# Mutating an antibody Fv against small ubiquitin-related modifier

The target is small ubiquitin-related modifier (SUMO): MAEQKEEKPASTEHFSIKVKGQDGDEIVFKIKKTTPLKKLMNAYCNRQDVRFDALVFLYDGNRIQPDDTPDALGMEDNDEIDVMVHQVGGH

The starting Fv, with its heavy chain (HC) and light chain (LC) each numbered sequentially: VH: QVQLQQSGADLVRPGASVKLSCTASGFTFTSYFTHWVKQRPEQGLEWIGRILPKTGKTKYAPKFQDKATLTADTSSNTAYLQLSSLTSEDTAVYYCGRESYSISWGQGTTLTVSS VL: DIVMTQSQKLMSTSVGDRVSITCKASQIEGSTTAWYQQKPGQSPKPLIYLDTDRHTGVPDRFTGSGSGTDFTLTINNVQSDDLADYFCLQEYRGLFTFGAGTKLELK

Here is the predicted structure of the unmutated complex.
Amino acid sequence: MAEQKEEKPASTEHFSIKVKGQDGDEIVFKIKKTTPLKKLMNAYCNRQDVRFDALVFLYDGNRIQPDDTPDALGMEDNDEIDVMVHQVGGH
Amino acid sequence: QVQLQQSGADLVRPGASVKLSCTASGFTFTSYFTHWVKQRPEQGLEWIGRILPKTGKTKYAPKFQDKATLTADTSSNTAYLQLSSLTSEDTAVYYCGRESYSISWGQGTTLTVSS
Amino acid sequence: DIVMTQSQKLMSTSVGDRVSITCKASQIEGSTTAWYQQKPGQSPKPLIYLDTDRHTGVPDRFTGSGSGTDFTLTINNVQSDDLADYFCLQEYRGLFTFGAGTKLELK
Repeated sequence: MAEQKEEKPASTEHFSIKVKGQDGDEIVFKIKKTTPLKKLMNAYCNRQDVRFDALVFLYDGNRIQPDDTPDALGMEDNDEIDVMVHQVGGH
Repeated sequence: QVQLQQSGADLVRPGASVKLSCTASGFTFTSYFTHWVKQRPEQGLEWIGRILPKTGKTKYAPKFQDKATLTADTSSNTAYLQLSSLTSEDTAVYYCGRESYSISWGQGTTLTVSS
Repeated sequence: DIVMTQSQKLMSTSVGDRVSITCKASQIEGSTTAWYQQKPGQSPKPLIYLDTDRHTGVPDRFTGSGSGTDFTLTINNVQSDDLADYFCLQEYRGLFTFGAGTKLELK
């Protein structure tokens, strides 16, 4: 069997993302750059005991979509995500 | 180097209170949750609660709400677990832990409650 | 309250085997699971976080899997050094709950 060692995928290393809450708390997550950010977003909401739709996650001022990956957004080690409370209009 | 240095073993009488300490170094103590767990041989690990030192906000397991009080002193980078109305059921090893992407635990403090 | 059930309290195995330790949660949505190893006389050591991710320095033979209520720690090619207690931990809405633990014996 001729194993092709060159098929090693893009970096599988975990990198650090800092999530900053409105109170200035800083929570660090380590995930792979190929992992959908919904995993981090769900973990943060779970830790803060809030519904997923109660928060907006921003990277460089842009709203993160659940299926975005760090790779797709060009995130680097120790990059920051800002968290805002989602303002729910009426009903 | 992340380090959590816990206070030494303690022997106390039933009915007393005790305050166990956990001194942090090598990370920003105020920004990370500090957890506390209890371990007895037959009971495994039991989560007591957590505190965010920056705000003093706590959350407790229901079993421990009337037993444990978590505090933190940000000037000394020290978290505290106070246990009240001690009984023999409180004899255990107590660990503090820093939560980042996972929890890193201190070395533990053995508490013995005996007459 | 979340109850974490580790149905296997004690498991016996041999070096080189594959072992699966299971953990079942009573509550499912929005939770995450971690796994810890504890050897006699030591603090718990993190193995897996966020359901499937290995903590730094954990060998590839340890894998976490599962979703919803059913979670599994799999140890491939068991080594004698793997003699330990294994605990699952679930976080749900800021509450943390350990399973009762599974003791892994060799032989």

Every structure here, and every gain, loss or tie in binding, is computed rather than measured.

## Round 1: LC L50->F

The LC L50->F variant is predicted to bind about as strongly as the starting design, our first baseline. Leucine packs against target K39 and hydrogen-bonds to it through the backbone. Phenylalanine does both and also reaches target A43. The pose shifts, however, and LC T32 gives up its own contact with that alanine. Gains and losses may simply cancel, and leucine stays.

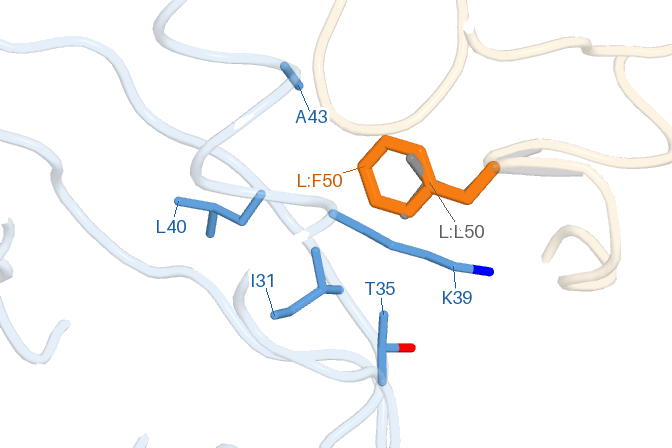
LC L50->F near target I31, K39 and A43, with the old binder laid onto the new pose, the old side chain gray, the new one orange and target residues blue. These views use one predicted model apiece and draw its polar contacts as dashes; the text follows the consensus of the predictions, so the two can differ.

## Round 2: LC L50->S

Under LC L50->S, predicted binding is better. Serine only grazes target K39, so the benefit probably arises nearby: LC D53 gains a hydrogen bond to target H14, LC G94 gains a backbone bond with target R47, and HC T55 meets target D23. Some contacts lapse, including that of HC Y101 with target F29, but the smaller residue may let the loops settle more favorably. This variant becomes the baseline.

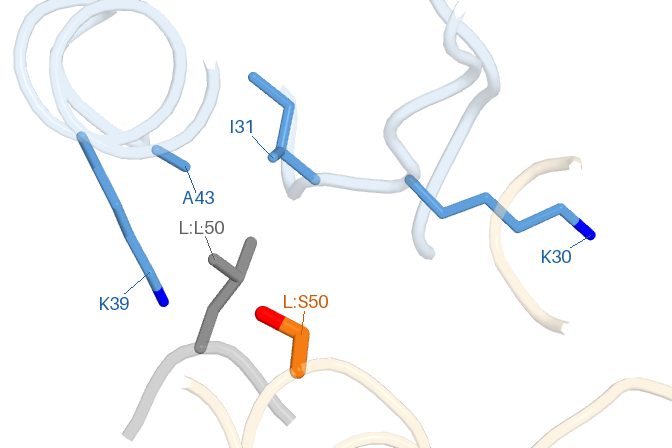
LC L50->S beside target K30, I31, K39 and A43.

## Round 3: LC T32->V

Here the binder carries LC T32->V, which roughly matches the baseline in computed binding. Threonine only brushes target R47, and valine has no lasting contact with the target. The two are similar in size and shape, so the tie suggests that the hydroxyl contributes little. Threonine is retained.

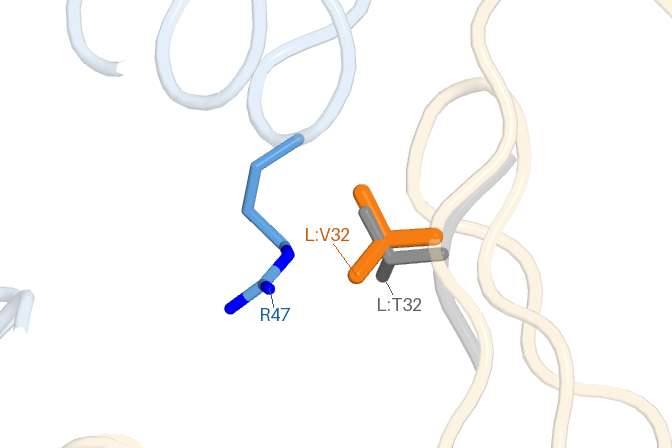
LC T32->V and target R47.

## Round 4: HC Y101->E

The HC Y101->E variant is expected to bind far less strongly than the baseline. Tyrosine lies against target V28 and K30. Glutamate might seem a natural partner for that lysine, but the variant cannot be placed reliably on the target. A plausible reading is that this site needs nonpolar surface and does not repay the cost of stripping water from a carboxylate. The mutation is discarded.

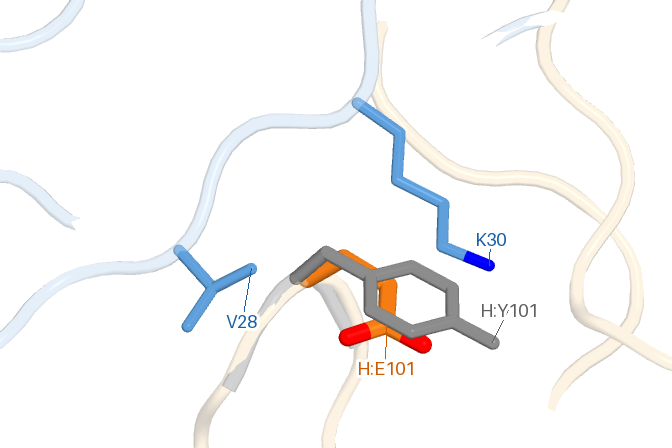
HC Y101->E laid onto the earlier design's pose, with target V28 and K30.

## Round 5: HC S31->Y

With HC S31->Y, modelled binding is much worse. Serine rests against target E26, on a strand, and their backbones share a hydrogen bond. Such a close approach may leave no room for an aromatic ring, although the variant yields no trustworthy pose in which to check this. The baseline keeps serine.

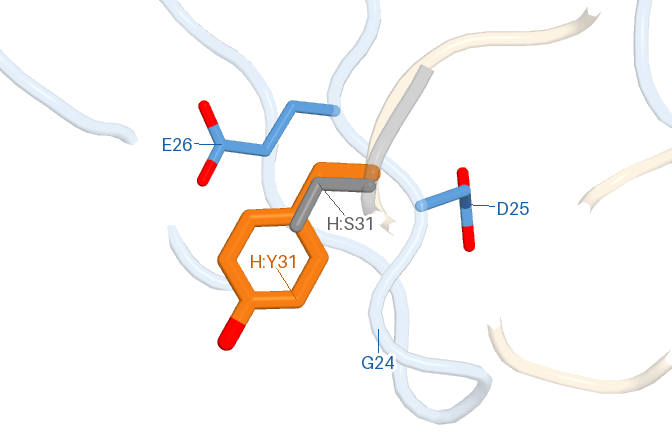
HC S31->Y laid onto the earlier design's pose, with target G24, D25 and E26.

## Round 6: LC G94->M

The binder carrying LC G94->M falls far short of the baseline in predicted binding. Glycine forms a main-chain hydrogen bond with target R47, whereas the methionine variant's placement is uncertain. Glycine permits backbone angles and tight fits that other residues resist, and this loop may depend on either. It remains in place.

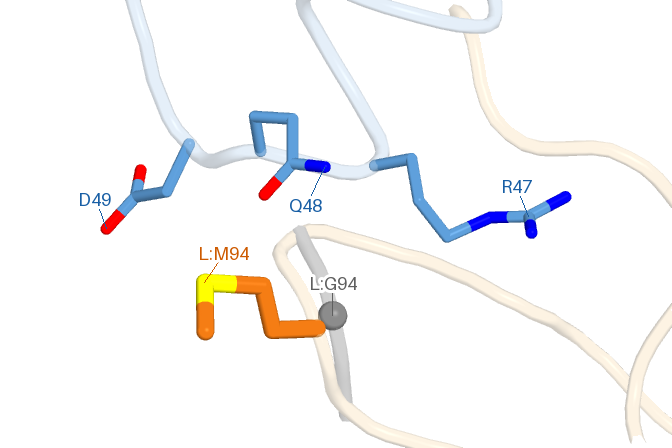
LC G94->M near target R47, Q48 and D49.

## Round 7: LC T32->F

It seems from the prediction that the LC T32->F variant binds less strongly than the baseline. Where threonine hardly reaches target R47, phenylalanine packs against K39 and A43 on the target helix. Meanwhile, the backbone bond of LC G94 moves from target R47 to N46. Since valine is tolerated, the ring's bulk may be what disturbs the fit along the helix. The mutation is dropped despite its added contacts.

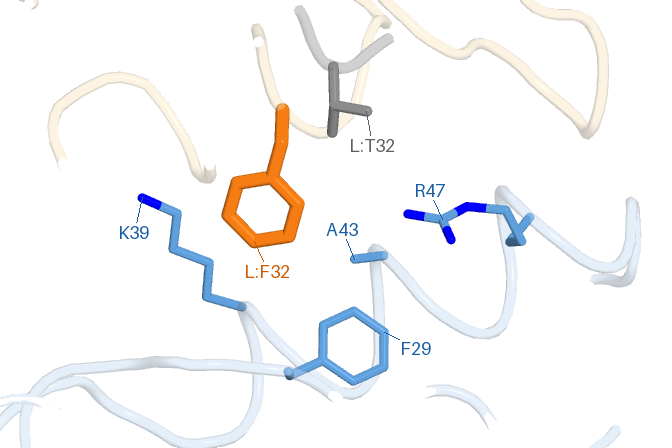
LC T32->F among target F29, K39, A43 and R47.

## Round 8: HC F33->L

Under HC F33->L, computed binding is worse. Phenylalanine covers target D25 and I27, while leucine touches target R47 instead. The pose moves, with HC S31 switching from target E26 to V28 and HC L52 from target D25 to I27. The flat ring probably fits this strand better than a smaller, branched side chain, and it is kept.

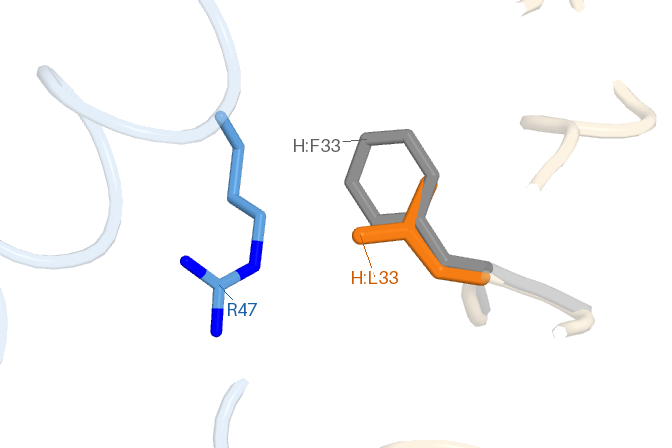
HC F33->L and target R47, with the old binder laid onto the new pose.

## Round 9: LC R93->P

This binder carries LC R93->P and is predicted to underperform the baseline by a wide margin. Arginine packs and forms a salt bridge with target D49, and its backbone hydrogen-bonds to target N46. With proline, no dependable pose emerges. Proline both removes the charge and constrains the backbone, so either effect could be responsible. The baseline is unchanged.

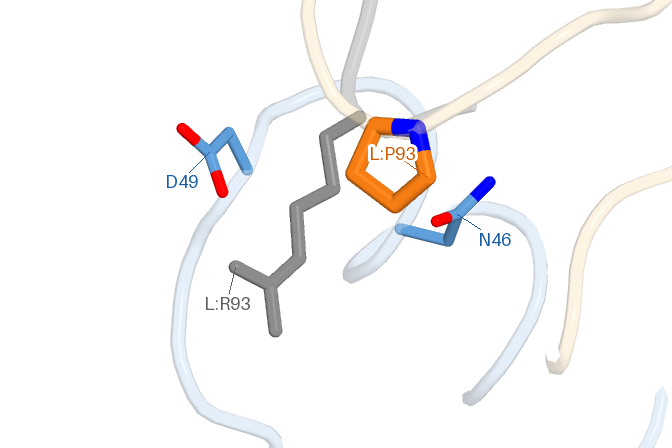
LC R93->P laid onto the earlier design's pose, with target N46 and D49.

## Round 10: HC Y101->L

The HC Y101->L variant is predicted to bind more strongly than the baseline. Tyrosine contacts target V28 and K30, whereas leucine packs against target F29 and I31. Side chains alternate direction along a strand, so leucine is reaching hydrophobic residues on the strand's other face. The pose shifts, and HC S31 now pairs its backbone with target V28 and hydrogen-bonds to target E26.

Together with the glutamate result, this suggests that the site rewards a compact, nonpolar side chain. The mutation joins LC L50->S in the baseline.

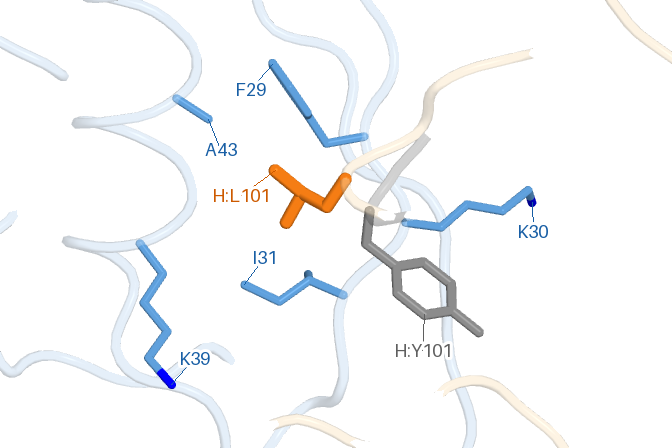
HC Y101->L near target F29, K30 and I31, with the old binder laid onto the new pose.

## Round 11: LC E91->D

With LC E91->D, modelled binding improves. Glutamate packs against target N46 and R47, hydrogen-bonding to the former and forming a salt bridge with the latter. Aspartate keeps only the salt bridge. HC R50 also trades its bond to the backbone of target R47 for packing that brings their positive charges close. These contacts do not readily explain the gain, though the shorter acid may hold its bridge with less strain. The mutation is carried forward.

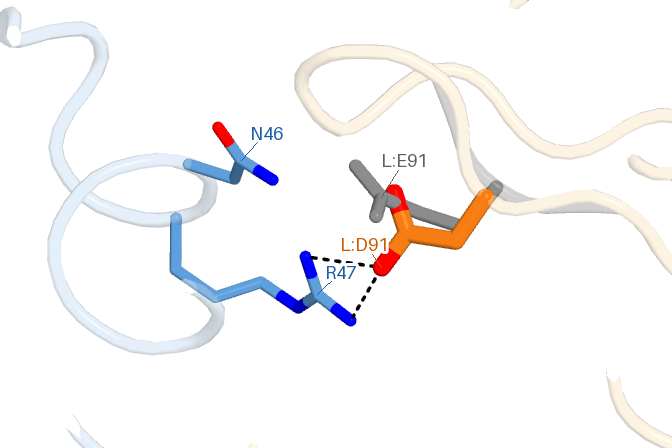
LC E91->D beside target N46 and R47.

## Round 12: LC D53->G

Here the binder carries LC D53->G, which trails the baseline badly in computed binding. Aspartate forms salt bridges with target K32 and K39 and a hydrogen bond to target T35. Glycine makes no persistent contact. Losing an acid seated between lysines is the likely cause, so aspartate stays.

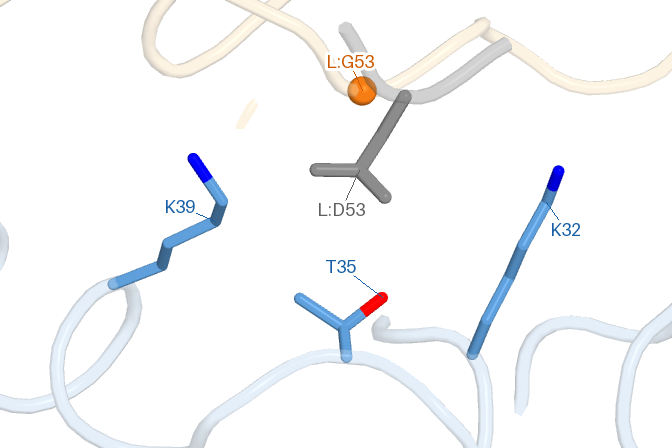
LC D53->G with target K32, T35 and K39.

## Round 13: LC S50->R

The LC S50->R variant is expected to bind much less strongly than the baseline. By now, serine packs against target K39 and bonds to it through the backbone. Arginine keeps that bond but lies against target A43, and LC D53 loses its salt bridge to target K32. Phenylalanine earlier ties with leucine here, so size alone seems an incomplete explanation. A positive charge near the target's lysines probably adds to the penalty. Serine is retained.

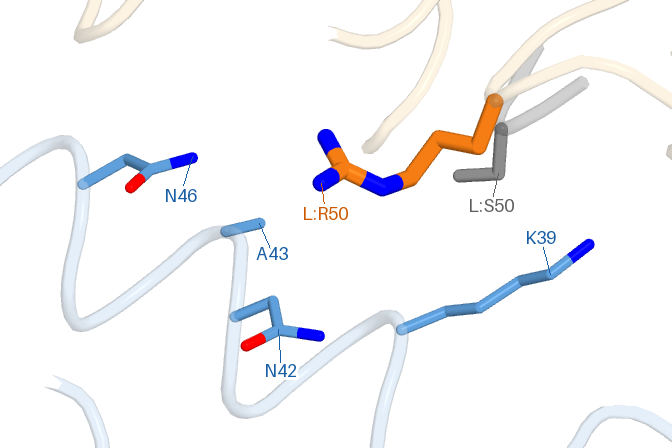
LC S50->R near target K39, N42, A43 and N46.

## Round 14: HC F33->Y

Under HC F33->Y, predicted binding is weaker. Both rings pack against target I27 and R47, so the local contacts offer no clear cause. Farther away, LC R93 regains a salt bridge with target D49, while LC D53 loses its bridge to target K32 and LC Y49 its packing with target H14. The added hydroxyl may be awkward to accommodate. The baseline keeps phenylalanine.

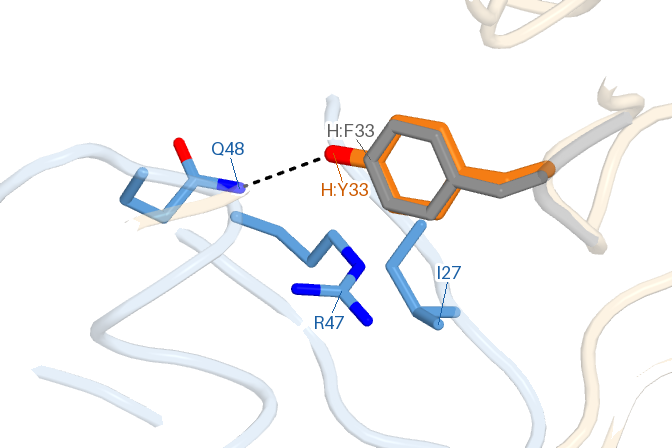
HC F33->Y among target I27, R47 and Q48.

## Round 15: HC S100->N

The binder carrying HC S100->N falls far below the baseline in modelled binding. Serine sits against target K30, and their backbones are hydrogen-bonded. Asparagine touches target F29 and K30 but loses that bond, and the bridge from LC D53 to target K32 also disappears. The larger side chain may hold the loop's backbone away from the strand. It is not adopted.

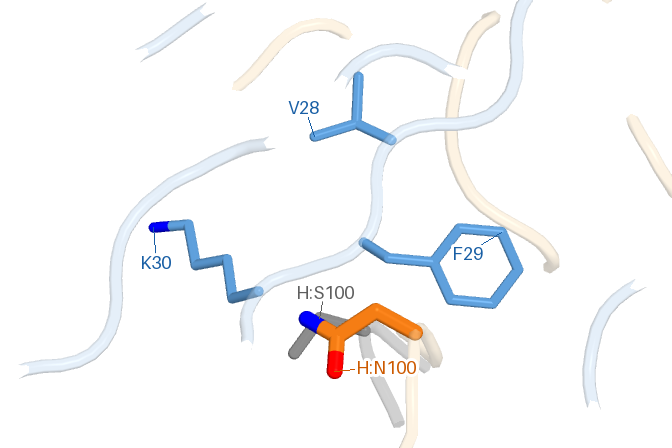
HC S100->N beside target V28, F29 and K30.

## The resulting design

The best design is LC L50->S + HC Y101->L + LC E91->D, which is predicted to bind far better than the starting Fv.

Its sequence is: VH: QVQLQQSGADLVRPGASVKLSCTASGFTFTSYFTHWVKQRPEQGLEWIGRILPKTGKTKYAPKFQDKATLTADTSSNTAYLQLSSLTSEDTAVYYCGRESLSISWGQGTTLTVSS VL: DIVMTQSQKLMSTSVGDRVSITCKASQIEGSTTAWYQQKPGQSPKPLIYSDTDRHTGVPDRFTGSGSGTDFTLTINNVQSDDLADYFCLQDYRGLFTFGAGTKLELK

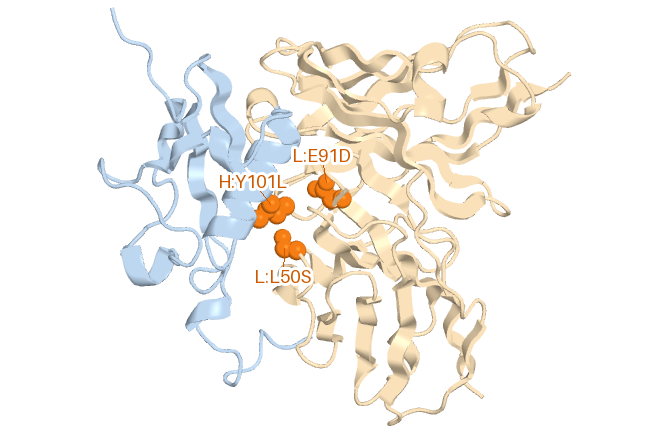
The whole final complex, with the target pale blue, the binder pale orange and the side chains that differ from the start as orange spheres.

## What this target wants from a binder

Along the target strand from I27 to I31, the predictions favor small residues that pair backbones, alongside hydrophobic residues that pack. HC S31 and HC S100 bond to the backbones of target V28 and K30, respectively. HC L101 covers target F29 and I31, while HC F33 spans target I27 and R47 and is preferred to both leucine and tyrosine.

Opposite the target's basic residues, the predictions favor acids: LC D53 for target K32 and K39, and LC D91 with HC E99 for target R47. Beside target K39, a small, neutral serine is the best residue tried at LC 50.

They disfavor larger side chains at HC 31 and HC 100, an aromatic ring at LC 32, an acid at HC 101, arginine at LC 50 and loss of the acid at LC 53. They also argue against proline at LC 93 and methionine at LC 94, although neither position is among the final contacts. Overall, they favor a close fit with complementary charges over added bulk.